# Substitutions in a nanobody modelled against a DUF5660 protein

The nanobody covered a mostly helical surface of a DUF5660 domain-containing protein from an Anaerolineales bacterium. A helix bearing aspartates and tyrosines ran through the site, accompanied by parts of two other helices and an aromatic-rich loop.

Target sequence: MFKETVQLEKLRQKIEDTSYEAGDKTDYLSYGKPSPEQAKQTQALIDKLNAETKSAQAELKQTLETLRTQNPQVIEEWVNYHVSLLNNIINENSAHKDAKTRKFVAQETLEKWEKVRAGEMDYVNINWHFLKDYKDYVRKINEKSEISKVVQSATNQATSVQKKEEKKPFWKFW

Starting nanobody: DVQLQESGGGLVQAGGSLRLSCAASGSIHNFYSMGWWRQAPGKEREFVARINSRGDTTLADSVKGRFTISIDSAENTLALQMNRLKPEDTAVYYCFANYMDRYWGQGTQVTVSS

Here is the predicted structure of the unmutated complex.
């Protein structure tokens, strides 16, 4: 995995993290019954987080523009990483009552990653409820990408031995 | 910018039910939360119900057990199921969405007659 792919994913996660924290603070203003001073301090924090989000979005856009001309293989690797994980969710068998909604959200998210590949979109948010396992997995990309490379290589060698055993995802949340 | 459009308001007898819907111009699965507020004549806007992106729901005490908030993924809508309606529930109901900023719909009138 390219170092730039990991850097893209960390930047995507920064946008997601600052946006979500601003969202939690906005919900506190809506139903948390803050004092006037708490509300003022909370609004100032929201404004700061939103400014950080806008700054990170601009950086992501610029980084993608540079990579599209100088090293588009990084963008392909980044998109393929996410699409591979989402295909696992789309193809899973689950008796969970929310399985249909989960597949729908996964398919919608995959389509957005294809727009990133096409240069039509820069940022993809991962749903915190229906795709939490996928979201939590990608947050450990440095650690898990090293382990996944080793596991993927061993899996490919086992596949050439032509075992008939059903392969299971190395993350099991559903 | 996110645009929100409410529907499903109207006149109903006390004890009856209504289902409000809120259509959004972007995927509702990307919002950090969505919800409903209401404003009765001469009163401040008050919180009714919220669902966040983690699936947590919060309802105001005055509607707990009577109202249910949900998301319809196929229609890309937020819904508020309002049961056992009371005259005190009479208000303009506003959809809101929390995504980097707060977005409000135009409101839909709910009138509960005795």
């Amino acid at each position: 995995m390219f170092k730039e792919t990991v850097q893209l994913e960390k930047l995507r996660q920064k946008i997601e993290d600052t946006s979500y924290e601003a969202g939690d603070k906005t919900d506190y203003l809506s139903y948390g019954k803050p004092s006037p001073e708490q509300a003022k301090q909370t609004q100032a924090l929201i404004d700061k987080l939103n400014a950080e989000t806008k700054s990170a979005q601009a950086e992501l856009k610029q980084t993608l523009e540079t990579l599209r001309t100088q090293n588009p293989q990084v963008i392909e690797e980044w998109v393929n990483y996410h699409v591979s994980l989402l295909n696992n969710i789309i193809n899973e068998n689950s008796a969970h009552k929310d399985a249909k909604t989960r597949k729908f959200v996964a398919q919608e998210t995959l389509e957005k990653w294809e727009k990133v590949r096409a240069g039509e979109m820069d940022y993809v948010n991962i749903n915190w409820h229906f795709l939490k396992d996928y979201k939590d997995y990608v947050r450990k990309i440095n650690e898990k990408s090293e382990i996944s490379k080793v596991v993927q290589s061993a899996t490919n060698q086992a596949t050439s031995v032509q075992k008939k055993e059903e392969k299971k995802p190395f993350w099991k949340f559903w | 910018d996110v645009q929100l459009q409410e529907s499903g308001g109207g006149l109903v007898q006390a004890g009856g039910s209504l289902r409000l819907s809120c259509a959004a111009s972007g995927s509702i699965h990307n919002f950090y939360s969505m919800g409903w507020w209401r404003q009765a004549p001469g009163k401040e806007r008050e919180f009714v119900a919220r669902i966040n992106s983690r699936g947590d729901t919060t309802l105001a005490d005055s509607v707990k057990g009577r109202f249910t908030i949900s998301i319809d993924s196929a229609e890309n809508t937020l819904a508020l199921q309002m049961n056992r309606l009371k005259p005190e529930d009479t208000a303009v109901y506003y959809c809101f969405a929390n995504y980097m900023d707060r977005y409000w719909g135009q409101g839909t009138q709910v009138t509960v007659s005795s």

All structures were predicted, and every effect described reflects a computed assessment of the interface rather than a measurement. Residues were numbered sequentially along each chain, without an antibody numbering scheme. Substitutions were all in the binder, and each mutant was compared with the template, the leading design at that point.

## G55D

G55D scored below the starting template. The CDR2 glycine had only grazed target H129, and the aspartate mutant could not be placed with confidence. Added bulk, negative charge or reduced backbone freedom may have been responsible.

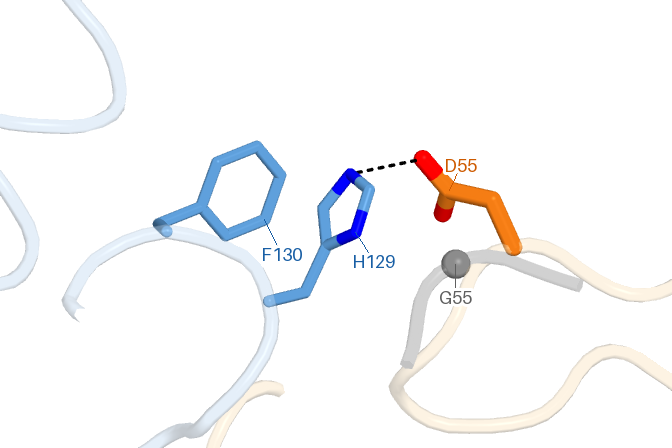
G55D near target H129 and F130, with the old side chain gray, the new one orange and target residues blue. These views use one predicted model apiece and draw its polar contacts as dashes; some don't hold up in repeat predictions, and the text doesn't count them.

## S53R + G55S

With S53R + G55S, the modelled interaction became much weaker. In CDR2, S53 had hydrogen-bonded to target Y20 and paired its backbone with that of target H129, which G55 also brushed. No reliable pose emerged. Arginine may have been too large for this close approach, although its effect was not separated from that of G55S.

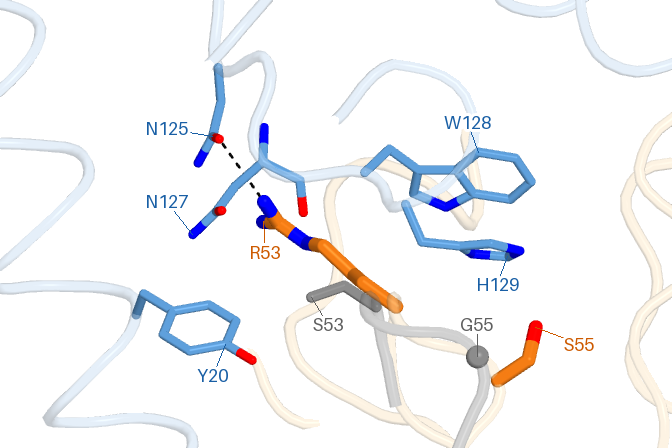
S53R + G55S beside target Y20, N125, N127, W128 and H129.

## S27N

The S27N mutant was a poorer predicted binder. The CDR1 serine had formed a hydrogen bond with target E108, and the mutant's position was uncertain. Asparagine can also donate hydrogen bonds, but its longer side chain perhaps fitted the spacing less well.

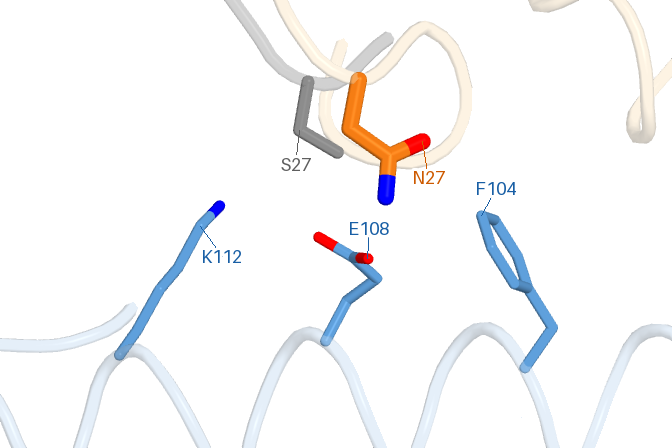
S27N near target F104, E108 and K112.

## Y32F + R50F

Y32F + R50F weakened the modelled interaction. In CDR1, F32 still lay against target S19 and Y20 but lacked the tyrosine's hydrogen bond to S19 and its contact with G23. In CDR2, F50 touched target D27 and Y31, to which arginine had made a salt bridge and a hydrogen bond, respectively. Binder R54 also stopped resting against target Y20. Nonpolar contact apparently did not compensate for the lost polar bonds.

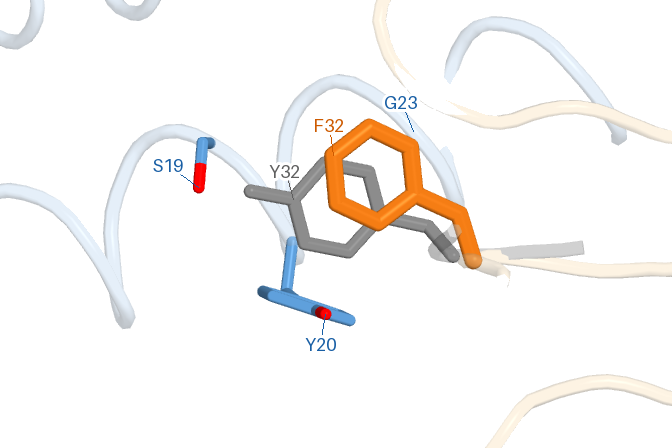
Y32F with target S19, Y20 and G23.

## N52Q

N52Q scored far below the template. The CDR2 asparagine had made only marginal contact with target D27, yet one extra methylene left the complex without a dependable pose. The contacts did not explain so large an effect.

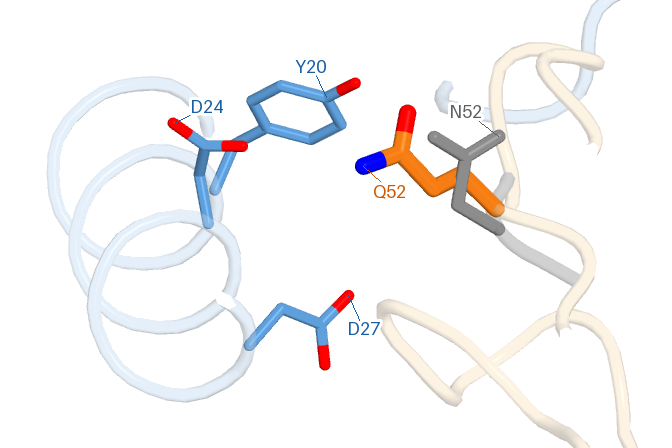
N52Q near target Y20, D24 and D27.

## H29F + R102I

H29F + R102I produced a better predicted binder and became the template. In CDR1, H29 had rested on target V105, whereas F29 reached T101, F104, V105, W128 and F130 and made a backbone hydrogen bond to W128. In CDR3, I102 kept the arginine's contact with target T26. Binder S73, in the framework, exchanged contact with target F104 for a hydrogen bond to T101. Fuller coverage of a hydrophobic patch plausibly helped, but neither substitution was tested alone.

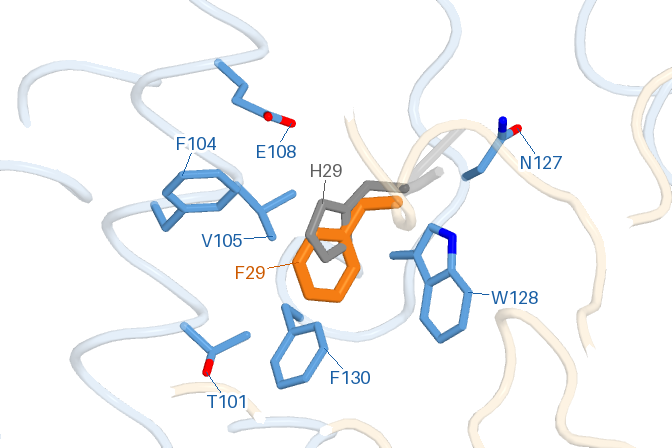
H29F among target T101, F104, V105, E108, N127, W128 and F130.

## N52L + R54S

The modelled interaction was far weaker for N52L + R54S. In the template's CDR2, N52 had lightly touched target D24, D27 and W128, and R54 had formed a salt bridge with D24. The mutant's placement was unresolved. Removing a positive charge and putting leucine near two carboxylates could both have been costly.

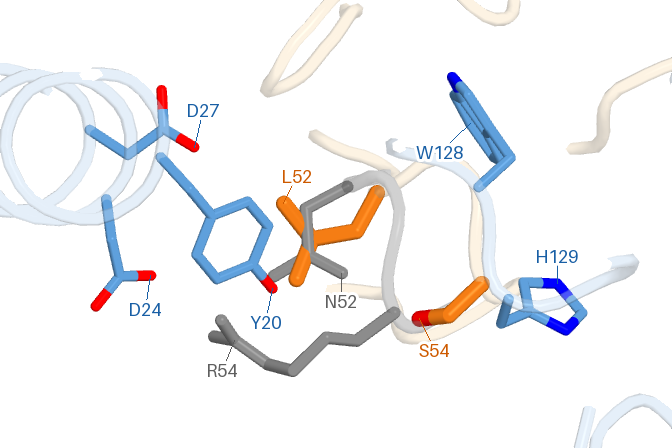
N52L + R54S laid onto the earlier design's pose, with target Y20, D24, D27, W128 and H129.

## I28M + R54S

I28M + R54S was a much poorer predicted binder than the template. In CDR1, methionine merely skimmed target W128, as isoleucine had. S54 hydrogen-bonded to target Y20 but could not replace the salt bridge with D24. That loss offered a likely explanation, though M28 may also have affected the loop's shape.

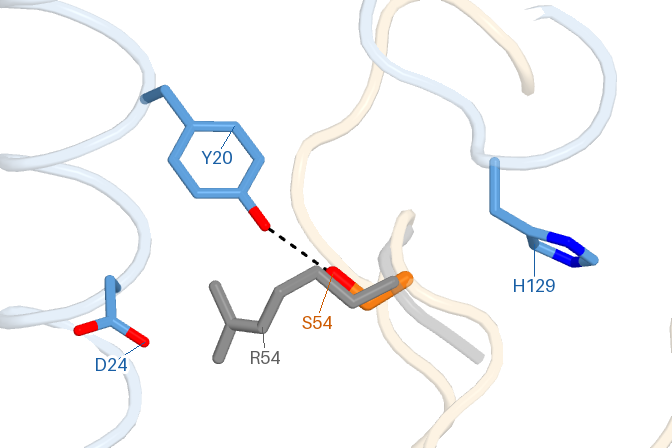
R54S with target Y20, D24 and H129.

## F31V

On its own, F31V scored well below the template, by a large margin. This CDR1 residue had engaged target W128 through a backbone hydrogen bond, which valine could in principle retain, but the mutant gave no trustworthy pose. The ring may have supported the loop from within, something the interface contacts could not establish.

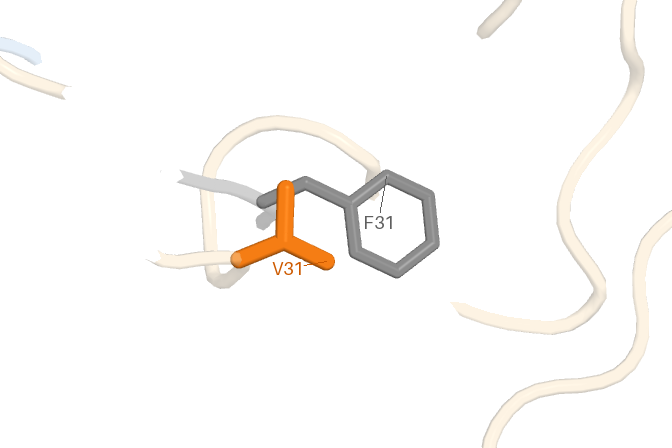
F31V, with no target residue close enough to be drawn.

## S33D + N98Y

S33D + N98Y greatly weakened the modelled interaction. S33 in CDR1 and N98 in CDR3 had both hydrogen-bonded to target D27, and N98 had also bonded to the G23 backbone and contacted T26. D33 gained a hydrogen bond to target Y31 but placed a negative charge beside D27, while Y98 only brushed G23 and T26.

Nearby contacts shifted, with binder R50 gaining a salt bridge to target D27 and losing its bond to Y31. Charge repulsion and the loss of close-fitting hydrogen bonds probably outweighed the gains.

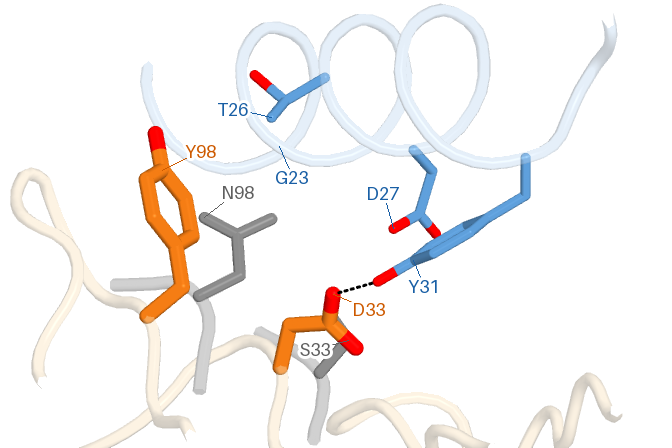
S33D + N98Y around target G23, T26, D27 and Y31.

## F29H + I102P

The F29H + I102P mutant scored far below the template. The restored CDR1 histidine retained target V105 and F130 but lost T101, F104 and W128. In CDR3, proline made no consistent contact where isoleucine had met target T26. Hydrogen bonds from binder S53 to the target N127 backbone and from binder S73 to target T101 also disappeared. This fitted a preference for phenylalanine at position 29, but proline could equally have distorted CDR3.

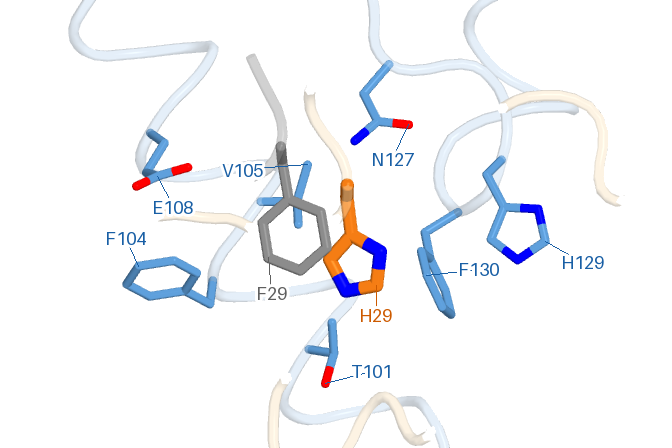
F29H among target T101, F104, V105, E108, N127, H129 and F130.

## N30D + T57I

N30D + T57I strengthened the modelled interaction, and both substitutions were carried forward. At CDR1 position 30, a hydrogen bond with target K112 became a salt bridge. Neither threonine nor isoleucine at CDR2 position 57 touched the target consistently. Binder S73 returned to target F104 and gave up its bond to T101. The new charge pair was the more evident explanation, although an indirect contribution from I57 remained possible.

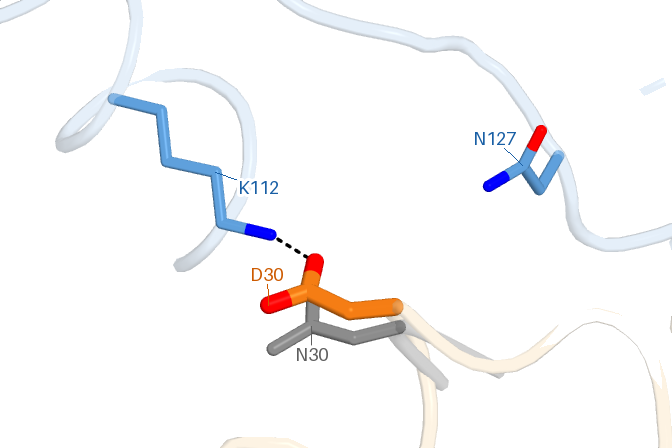
N30D near target K112 and N127.

## Y99W

Y99W scored above the template and replaced it. The CDR3 tyrosine had no persistent target contact, whereas tryptophan lay against target S19 and Y20. Binder Y32 shifted from target S19 to D24, forming a hydrogen bond there, and framework F47 gained contact with target S30. The larger ring system seemed to reach a surface that tyrosine could not hold.

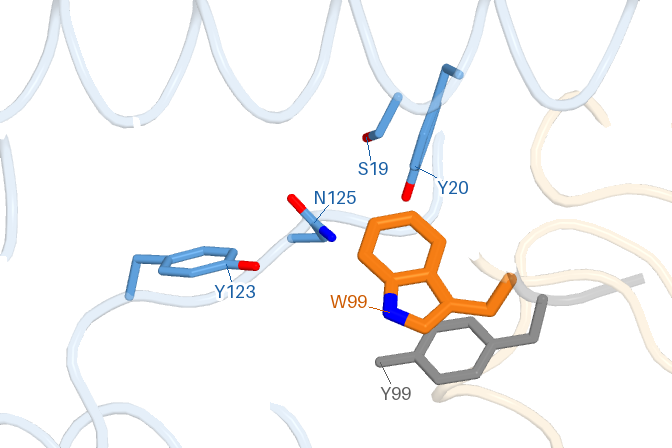
Y99W with target S19, Y20, Y123 and N125.

## Y32T + R54S

Combining Y32T + R54S gave a poorer predicted binder. In CDR1, threonine kept target Y20 but lost the tyrosine's contacts with G23 and D24, including the hydrogen bond. In CDR2, S54 bonded to target Y20, while the arginine's salt bridge with D24 and contact with W128 were lost. Binder F29 and F31 gained backbone hydrogen bonds to target W128, but these apparently did not offset the loss of two partners for D24.

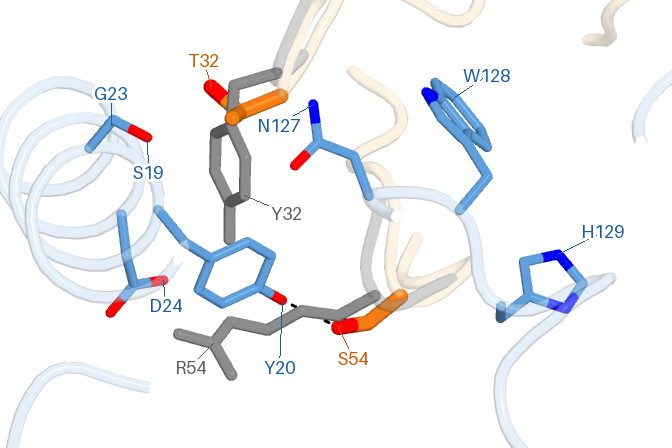
Y32T + R54S with target S19, Y20, G23, D24, N127, W128 and H129.

## I102F

The modelled interaction weakened with I102F. The CDR3 phenylalanine kept target T26 and additionally reached S30. However, binder F47 lost its own contact with target S30, and binder R54 no longer lay against target D24. The ring may have gained its contact at its neighbours' expense.

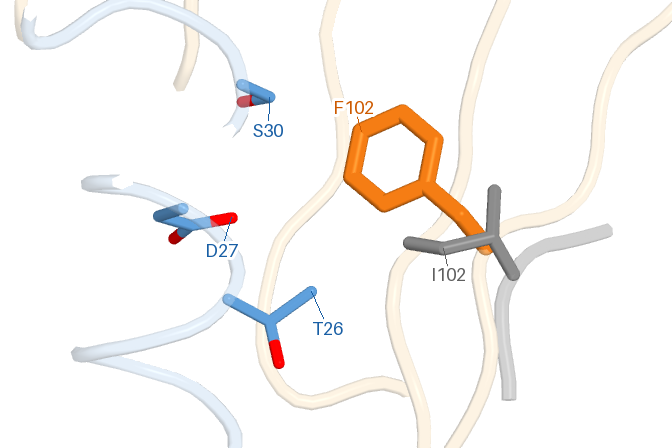
I102F beside target T26, D27 and S30.

## Final design

The best design carried H29F + N30D + T57I + Y99W + R102I. It scored far above the starting nanobody and had a confidently predicted interface.

Final nanobody: DVQLQESGGGLVQAGGSLRLSCAASGSIFDFYSMGWWRQAPGKEREFVARINSRGDITLADSVKGRFTISIDSAENTLALQMNRLKPEDTAVYYCFANWMDIYWGQGTQVTVSS

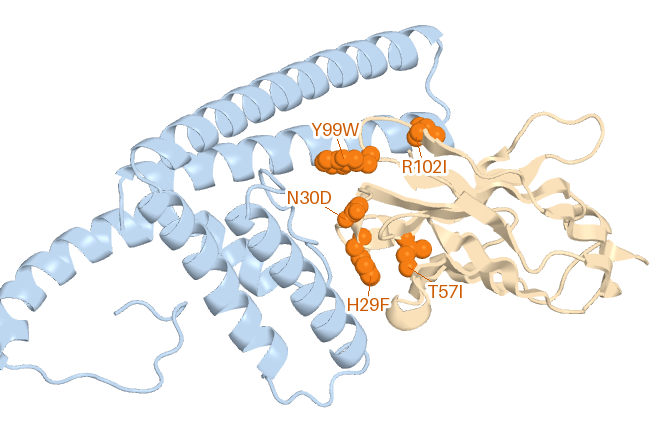
The final complex, with the target pale blue, the binder pale orange and side chains that differ from the start as orange spheres.

## What the predictions favored at this site

Along the acidic helix, the predictions favored positive charges and hydrogen-bond donors. Target D27 was met by binder S33, R50 and N98, and target D24 by binder Y32 and R54. Every mutant altering these residues scored lower, although each carried two substitutions.

Around this polar centre, the preferred designs placed phenylalanine at binder position 29 against target T101, F104, V105 and F130, and tryptophan at position 99 against target S19 and Y20. They paired binder D30 with target K112, despite the nearby like charge of E108, and kept binder S27 bonded to E108. Isoleucine at binder position 102 covered target T26 and was preferred to phenylalanine.

The predictions disfavored an acidic side chain beside target D27, removal of the arginines facing the aspartates, and larger residues at binder positions 53 and 55 near the target's aromatic loop. They also favored retaining binder F31 and N52, whose replacement was costly despite few direct contacts.